Refining an antibody Fv against a Streptomyces dehydrogenase

The target, a Streptomyces dehydrogenase or possibly one domain of it: MSASSSGPVGSWTGTVSYDKQVDAYTANFADDGSVSMDTEKSSGSGNWTATESDAFHFTVREVFKGQQISPTGKTVAYIQIEVDARLSGSEFSGSGKATVYGTDGSVVYSTVAETTARRSG

The starting Fv, numbered sequentially along each chain: VH: QVQLKQSGAELVRPGASVKLSCKASGYTFTNNPINWLKKRPGQGLEWIARINPKKGTVYYNENFKDKATLTAEKSSSNVYMQLSSLTSEDSAVYFCARLVSFFGGEDGTLLDVWGTGTTVTVSS VL: DIVMTQSQKFMSTSGGDRVSITCKTSQNVYDQVAWFQQKPGQSPKLLIYSASIRYTGVSDRFTGSGSGTEFIFTISYAQSEDLADYFCHQDYSDVFTFGAGTKLELK

Predicted complex (target, then binder):
């Protein structure tokens, strides 16, 4: 069938911007609806779903490889990244939200997240 | 405790220059950008520029590119702003403020600690 | 530049009442709005960031809400110590902009 029937399945290299910084990442979207996403500082996993023939939504929980303390003194547990993305050829772009959770369960910070990516072979 | 101490009030003549200071204490000076802001009565704060004290790089508001010059002195934990070619429109209270990042980046979003302000009055 | 508009320049309170201040932005800033309090002769103090998150030590009487282009700051039970200027700020753009402020006054 067409490439749209496999959606974002495969491997990707991209960037995500949030909190006035840009991180490079690699991601793998599996046909079972799972996704992994890794940066130099963090690793994460989550899920994706198709929303249209050329669109999808993904949610990833990123955990820092080292401990992080917020500027408000909270120990960070993880970042939840939620993105609505659209495919265009061998690329996708999307936007959504990055939410920082503390180990006490509180929301420490939230901000817009924006990403672009291309297939990595 | 984190503090930003600003220099005292300035009374200056039109056409002159003035150099304002902002001394940081209570944290590692090079970890956070310092911003400068202008406040005139009845108007919102205007963001002038921010300096990365580690690299010495400055990002200016286009409206202030020809008015303000920011520098940093690591040895004294001071940030300076020079205002040139002063006019009555430059009469204001000027604040410095620390910018923090939630993820340790060289930029950030949170203006968490502010100096007490320096009043500049340009006499006509 | 992203314009931040606070339509009320002044608000009055007789104490104990609910006060709400609106900030509108000229374009989508998502949740990247903060609220500051400034008393005469003092520096601004951060109260709310990310539209709705209270900064450390800030009373739960202060709340923020909104996203996109319209934001609301609320004081649930206004007290005499709350008499101040309140202004919104966006950090979505690299060029930071601020509302002109709303002065909360005693009726």

All structures and outcomes here are model predictions, and none has been tested experimentally.

Problem. What happens when the starting sequence takes heavy-chain p.Gly105Met in CDR-H3 and light-chain p.Thr56Glu in CDR-L2?

Solution. The modelled interface deteriorates. Methionine rests against target Gln21, which glycine only grazed, while glutamate stays peripheral, near target Thr72 and Lys74. Heavy-chain Ser101, Phe102 and Thr109 lose their hydrogen bonds to target Asp19, suggesting a displaced loop. The starting sequence remains the parent.

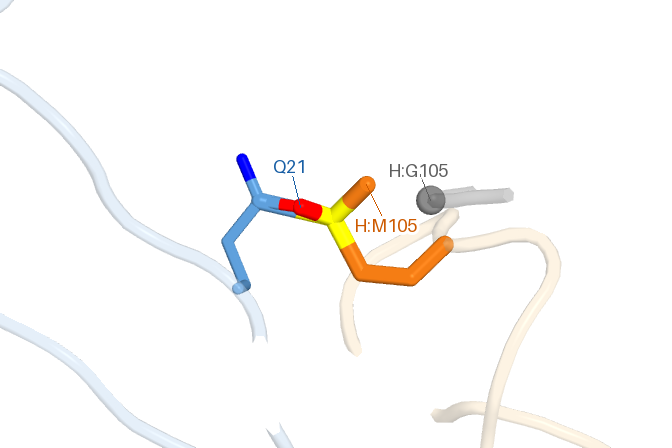
Heavy-chain p.Gly105Met beside target Gln21, with the old side chain gray, the new one orange and target residues blue. Dashes in these pictures mark polar contacts in a single prediction; the discussion ignores those that don't recur across predictions.

Problem. How does a candidate with heavy-chain p.Phe103Asn in CDR-H3 and light-chain p.Ser93Arg in CDR-L3 compare?

Solution. It is a poorer predicted binder. Phenylalanine fills a hydrophobic pocket lined by target Tyr18, Phe64, Ile79, Val100 and Tyr109. Polar asparagine abandons most of it and hydrogen-bonds to the target Asp19 backbone. Arginine loses serine's backbone bond to target Lys20, perhaps through charge repulsion. Neither change is kept.

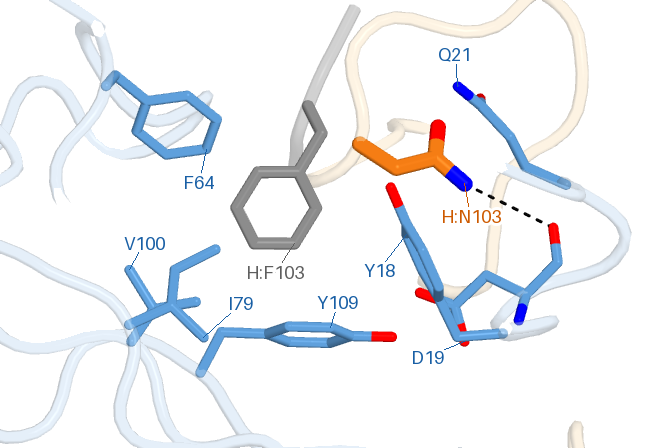
Heavy-chain p.Phe103Asn with target Tyr18, Asp19, Phe64 and their neighbors.

Problem. What about heavy-chain p.Phe103Leu with light-chain p.Asp31Gln in CDR-L1?

Solution. The modelled interface improves. Leucine keeps most pocket contacts and adds backbone hydrogen bonds to target Asp19 and Gln21. Glutamine preserves aspartate's bond to target Ser110 and, being longer, also reaches the backbone of target Thr111. Either could be responsible, and both enter the parent sequence.

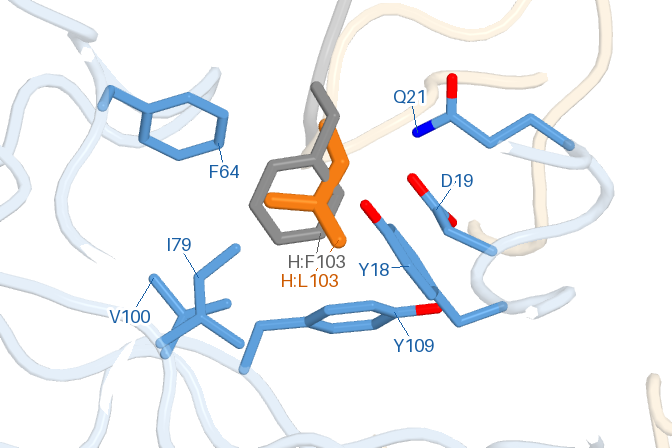
Heavy-chain p.Phe103Leu among target Tyr18, Phe64, Ile79 and Val100.

Problem. What follows from the adjacent heavy-chain changes p.Phe102Gln and p.Leu103Ala?

Solution. The pair is computed to be strongly unfavorable, and the candidate cannot be placed reliably on the target. In the parent, Phe102 covers target Pro71, Val108 and Tyr109 while Leu103 occupies the pocket. Removing both large hydrophobic groups probably leaves CDR-H3 without an anchor. The parent sequence stands.

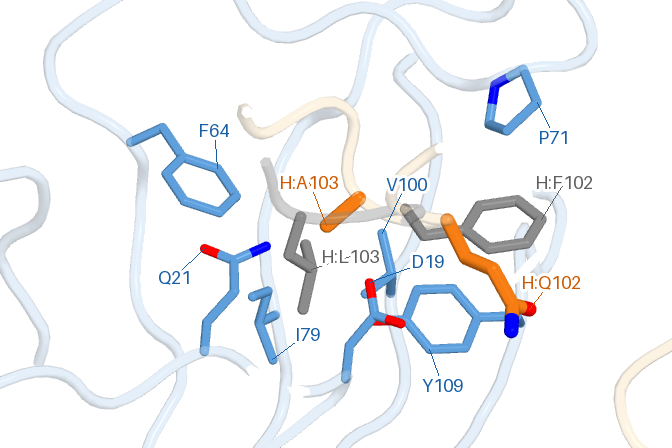
Heavy-chain p.Phe102Gln and p.Leu103Ala, shown with target Phe64, Pro71 and Tyr109.

Problem. Suppose histidine replaces two aromatic residues, through heavy-chain p.Phe102His and light-chain p.Tyr55His in CDR-L2. What is the effect?

Solution. The modelled interface deteriorates sharply. His102 retains the backbone bond to target Asp19 and contact with target Tyr109, but leaves the Ser70 to Thr72 loop. His55 only skims target Thr72, where tyrosine sat snugly. Smaller, more polar rings seem to cover this surface less well, and both are discarded.

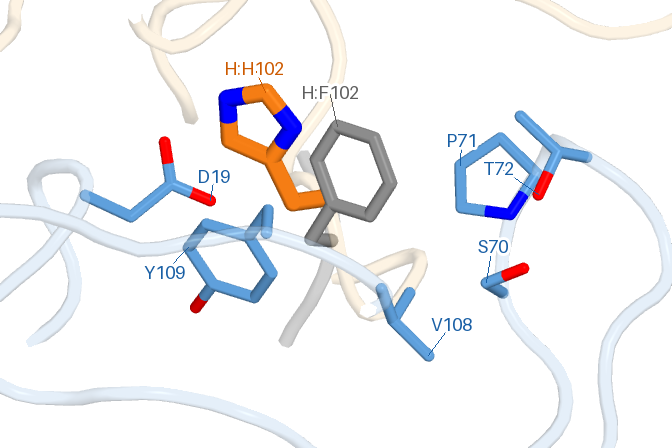
Heavy-chain p.Phe102His with target Asp19, Pro71, Thr72 and Tyr109.

Problem. How do heavy-chain p.Gly104His in CDR-H3 and light-chain p.Tyr92Phe in CDR-L3 fare together?

Solution. They give a poorer predicted binder. Histidine meets target Gln68, whereas glycine lay near Gln21, and several CDR-H3 bonds to target Asp19 disappear. Phenylalanine still touches target Val112 but has no hydroxyl for tyrosine's bond to Glu114, and the backbone bond to Lys20 goes too. The parent sequence is unchanged.

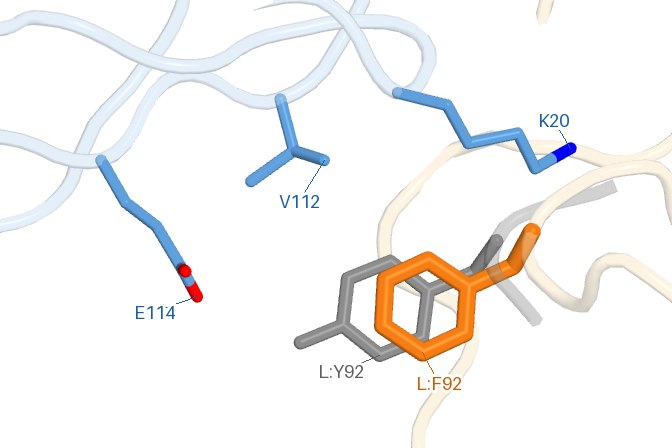
Light-chain p.Tyr92Phe with target Lys20, Val112 and Glu114.

Problem. What comes of heavy-chain p.Thr109Tyr in CDR-H3 plus light-chain p.Tyr55Gln?

Solution. This is computed to be highly unfavorable. Threonine hydrogen-bonds to target Asp19 and Tyr109; the bulkier tyrosine touches both but bonds to neither. Glutamine, like histidine earlier, largely gives up target Thr72. The two effects cannot be separated, and neither change stays.

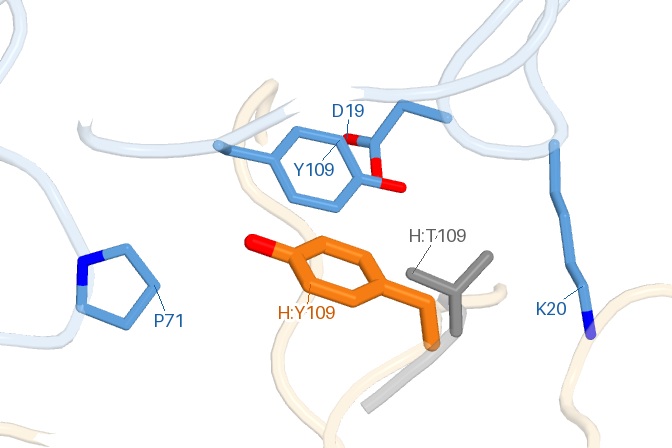
Heavy-chain p.Thr109Tyr with target Asp19, Lys20, Pro71 and Tyr109.

Problem. What does light-chain p.Tyr30Gln, in CDR-L1, do alone?

Solution. The candidate is a much poorer predicted binder. Glutamine still contacts target Val112, so local contacts explain little, but heavy-chain Ser101, Phe102 and Leu103 lose hydrogen bonds to target Asp19. A broad ring here may steady the whole Fv on the target. The parent keeps tyrosine.

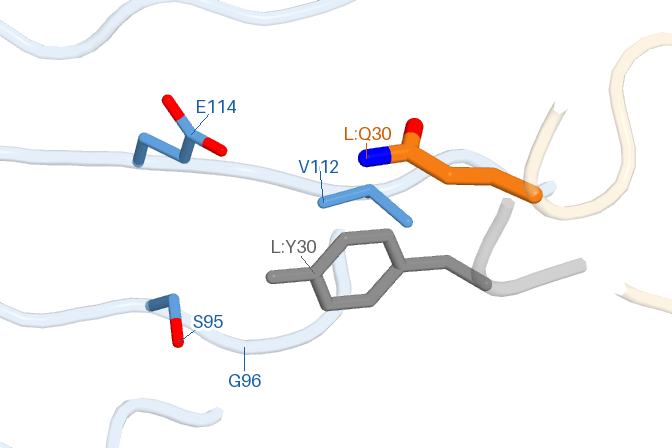
Light-chain p.Tyr30Gln with target Ser95, Gly96, Val112 and Glu114.

Problem. And light-chain p.Tyr49Thr, in the framework just before CDR-L2?

Solution. The modelled interface deteriorates greatly. Tyrosine lies against target Tyr109 and hydrogen-bonds to the Val108 backbone. Threonine, apparently too short, makes no lasting contact, and heavy-chain Leu103 loses its backbone bonds as well. A framework residue can thus be part of the binding surface, and Tyr49 stays.

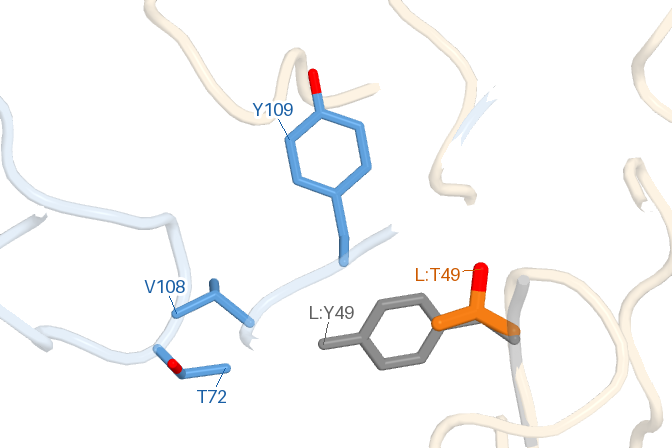
Light-chain p.Tyr49Thr with target Thr72, Val108 and Tyr109.

Problem. How does heavy-chain p.Leu103Ser perform alongside light-chain p.Ser50Asn in CDR-L2?

Solution. The combination is computed to be unfavorable. The new serine hydrogen-bonds to target Asp19 but vacates Phe64, Ile79 and Val100 in the pocket. Asparagine keeps the bond to the target Ser110 backbone and adds contact with Tyr109, yet light-chain Gln31 loses its bonds to that strand. Both changes are dropped.

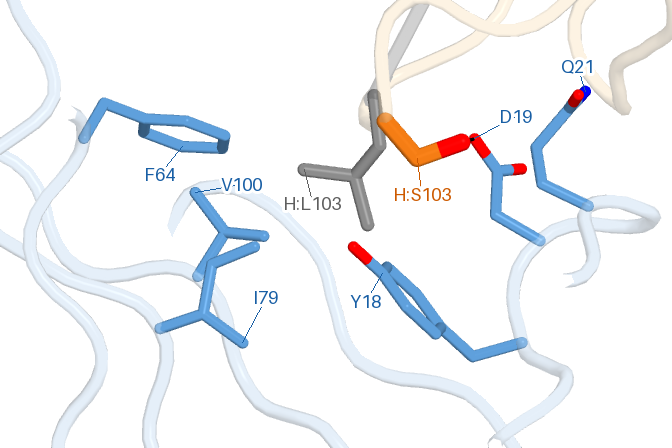
Heavy-chain p.Leu103Ser with target Asp19, Phe64, Ile79 and Val100.

Problem. What results from heavy-chain p.Asp107Gly in CDR-H3 and light-chain p.Tyr30Trp?

Solution. The candidate is a better predicted binder. Tryptophan's larger ring keeps target Val112 and extends to Ser95. Aspartate only brushed target Lys20, and glycine may let the loop resettle: heavy-chain Leu103 and Gly104 gain backbone bonds to target Lys41 and Gln21, respectively. Several bonds to target Asp19 vanish, so their loss is not always decisive. Both changes join the parent sequence.

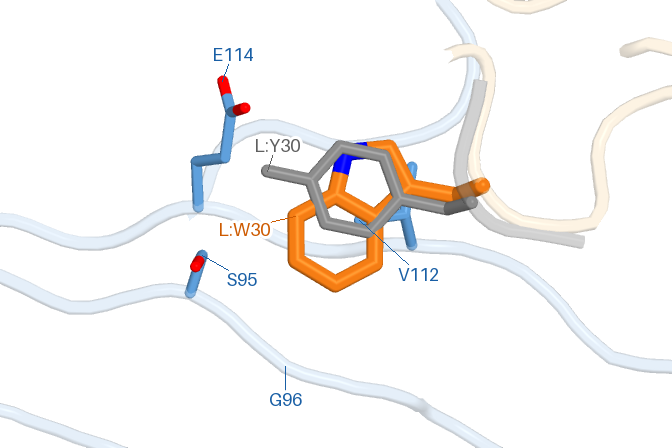
Light-chain p.Tyr30Trp with target Ser95, Gly96, Val112 and Glu114.

Problem. What is the effect of heavy-chain p.Leu103Ala with heavy-chain p.Gly104Pro?

Solution. It is computed to be very unfavorable, with no trustworthy arrangement of the complex. Alanine is probably too small for the pocket leucine occupies. Proline restricts the backbone and lacks an amide hydrogen, which could disrupt the bond glycine makes to target Gln21. The parent is retained.

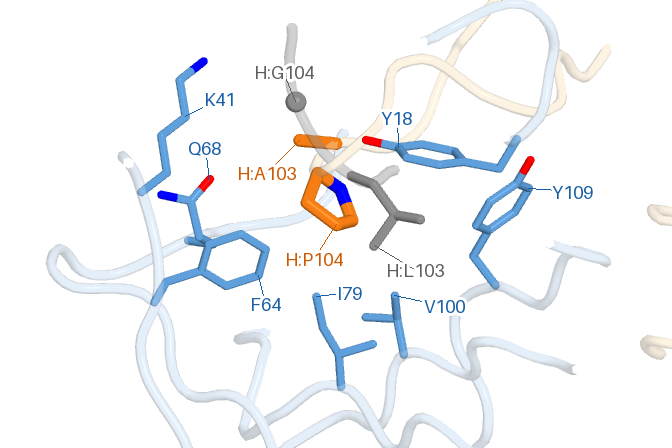
Heavy-chain p.Leu103Ala and p.Gly104Pro, shown with target Tyr18, Lys41, Phe64 and Ile79.

Problem. What if heavy-chain p.Leu103Phe and p.Gly107Asp restore the original CDR-H3?

Solution. The modelled interface deteriorates. Phenylalanine fills the pocket, aspartate again grazes target Lys20, and the original bonds to target Asp19 return. However, heavy-chain Gly104 and Glu106 lose backbone bonds to target Gln21, and Gly108 loses its backbone pairing with Asp19. Leu103 and Gly107 are therefore preferred as a pair, and remain.

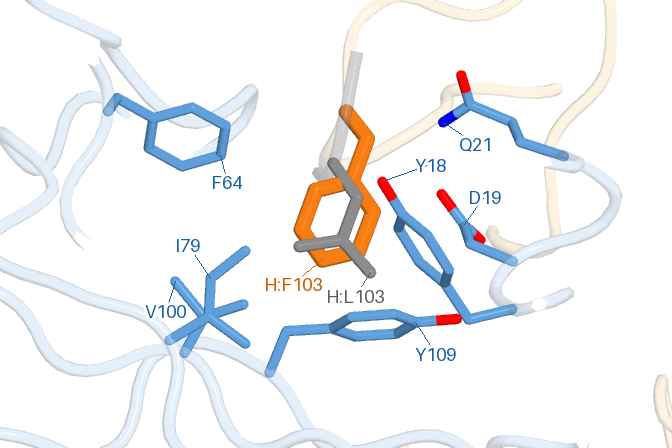
Heavy-chain p.Leu103Phe among target Tyr18, Phe64, Ile79, Val100 and Tyr109.

Problem. What does light-chain p.Ser93Gly do by itself?

Solution. It is computed to be favorable. The backbone bond to target Lys20 persists, as it needs no side chain. Elsewhere, heavy-chain Phe102 shifts from target Thr72 and Val108 toward Val76 and Val100, and Leu103 regains target Phe64. Glycine's flexibility may ease the fit, though the local contacts do not show why. The parent sequence adopts it.

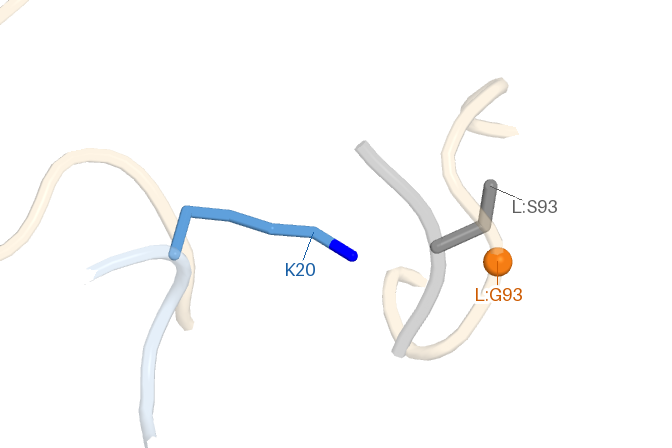
Light-chain p.Ser93Gly beside target Lys20.

Problem. How does the parent respond to heavy-chain p.Gly107Arg with light-chain p.Thr56Val?

Solution. It becomes a far poorer predicted binder. Arginine preserves glycine's backbone pairing with target Asp19 but brings positive charge close to Lys20. Valine makes firmer contact with target Thr72 than threonine did. Repulsion is a plausible cause, although it is not tested alone. Neither change is carried forward.

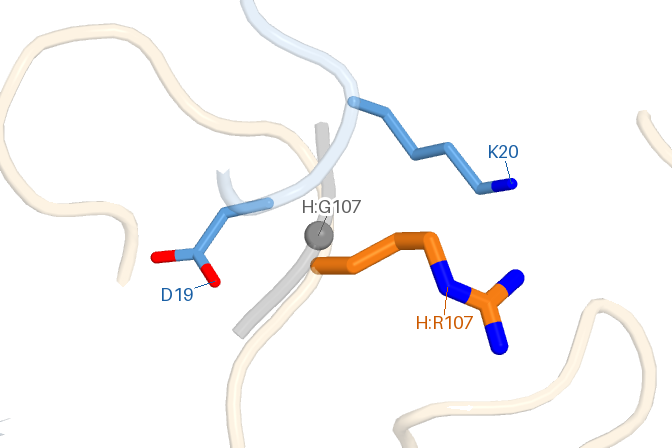
Heavy-chain p.Gly107Arg with target Asp19 and Lys20.

Problem. How does heavy-chain p.Leu103Ile, a swap of isomers, turn out?

Solution. The modelled interface deteriorates. Isoleucine keeps target Tyr18, Phe64 and Tyr109 and even adds Ile79 and Val100, while light-chain Tyr49 and Ile53 lose contact with target Thr72 and Val108, respectively. Pocket contacts do not explain the outcome; branching close to the backbone may constrain the loop. Leucine stays.

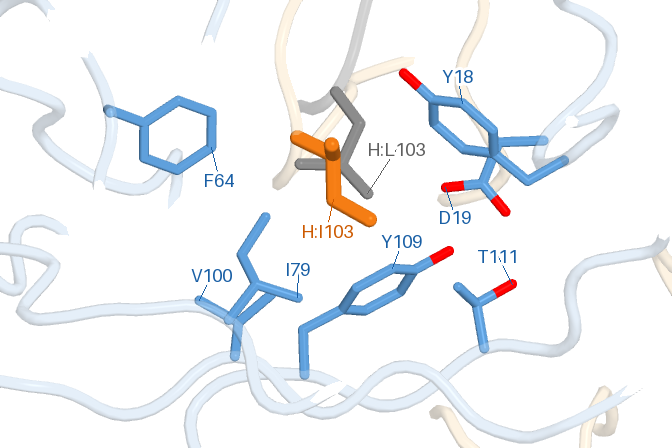
Heavy-chain p.Leu103Ile among target Tyr18, Phe64, Ile79, Val100 and Tyr109.

Problem. What happens with light-chain p.Gln32Leu in CDR-L1?

Solution. The change is computed to be about neutral. Leucine keeps contact with target Thr111 and Val112 but cannot make glutamine's hydrogen bonds to them. Nonpolar contact, together with a new salt bridge from light-chain Asp91 to target Lys20, may compensate. The parent keeps glutamine.

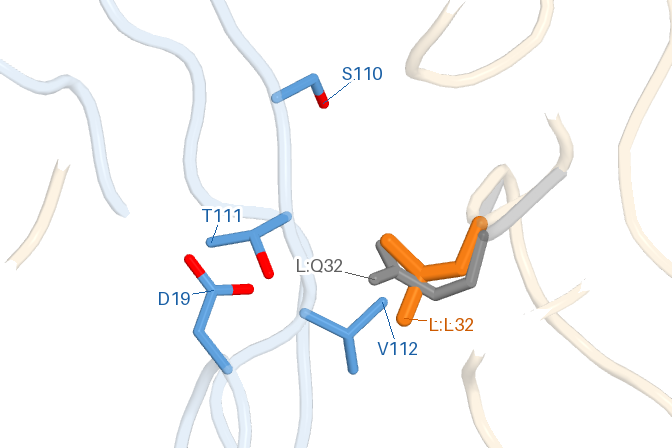
Light-chain p.Gln32Leu with target Ser110, Thr111 and Val112.

The best design overall carries heavy-chain p.Phe103Leu and p.Asp107Gly with light-chain p.Tyr30Trp, p.Asp31Gln and p.Ser93Gly. It is a much better predicted binder than the starting Fv, and its interface is modelled with confidence.

Its sequence: VH: QVQLKQSGAELVRPGASVKLSCKASGYTFTNNPINWLKKRPGQGLEWIARINPKKGTVYYNENFKDKATLTAEKSSSNVYMQLSSLTSEDSAVYFCARLVSFLGGEGGTLLDVWGTGTTVTVSS VL: DIVMTQSQKFMSTSGGDRVSITCKTSQNVWQQVAWFQQKPGQSPKLLIYSASIRYTGVSDRFTGSGSGTEFIFTISYAQSEDLADYFCHQDYGDVFTFGAGTKLELK

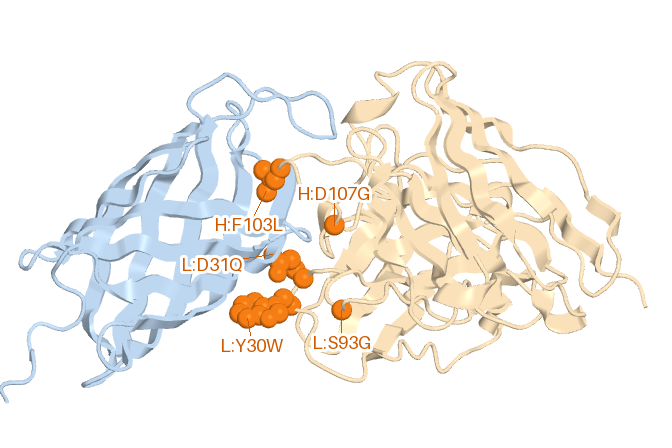
The whole final complex, with the target pale blue, the binder pale orange and side chains that differ from the start as orange spheres.

What does this target want from a binder? The predictions favor a hydrophobic CDR-H3 anchor, with heavy-chain Phe102 over target Pro71 and Tyr109, and Leu103 against target Tyr18 and Phe64. Beside that anchor they favor glycine at heavy-chain 107 and light-chain 93, where the backbone bonds to target Asp19 and Lys20, respectively.

Along the target strand from Val108 to Glu114, they favor light-chain aromatics: a large ring at 30, tyrosine at 49 and probably tyrosine at 92. Light-chain Gln31 supplies hydrogen bonds to the same strand, while position 32 accepts either glutamine or leucine.

The clearest things to avoid are the loss of the rings at light-chain 30 and 49, and isoleucine at heavy-chain 103. On the weaker evidence of paired changes, the predictions also disfavor small or polar residues in the anchor, replacing heavy-chain Gly104, Gly105 or Thr109 with bulkier residues, giving up light-chain Tyr55, and placing arginine near target Lys20.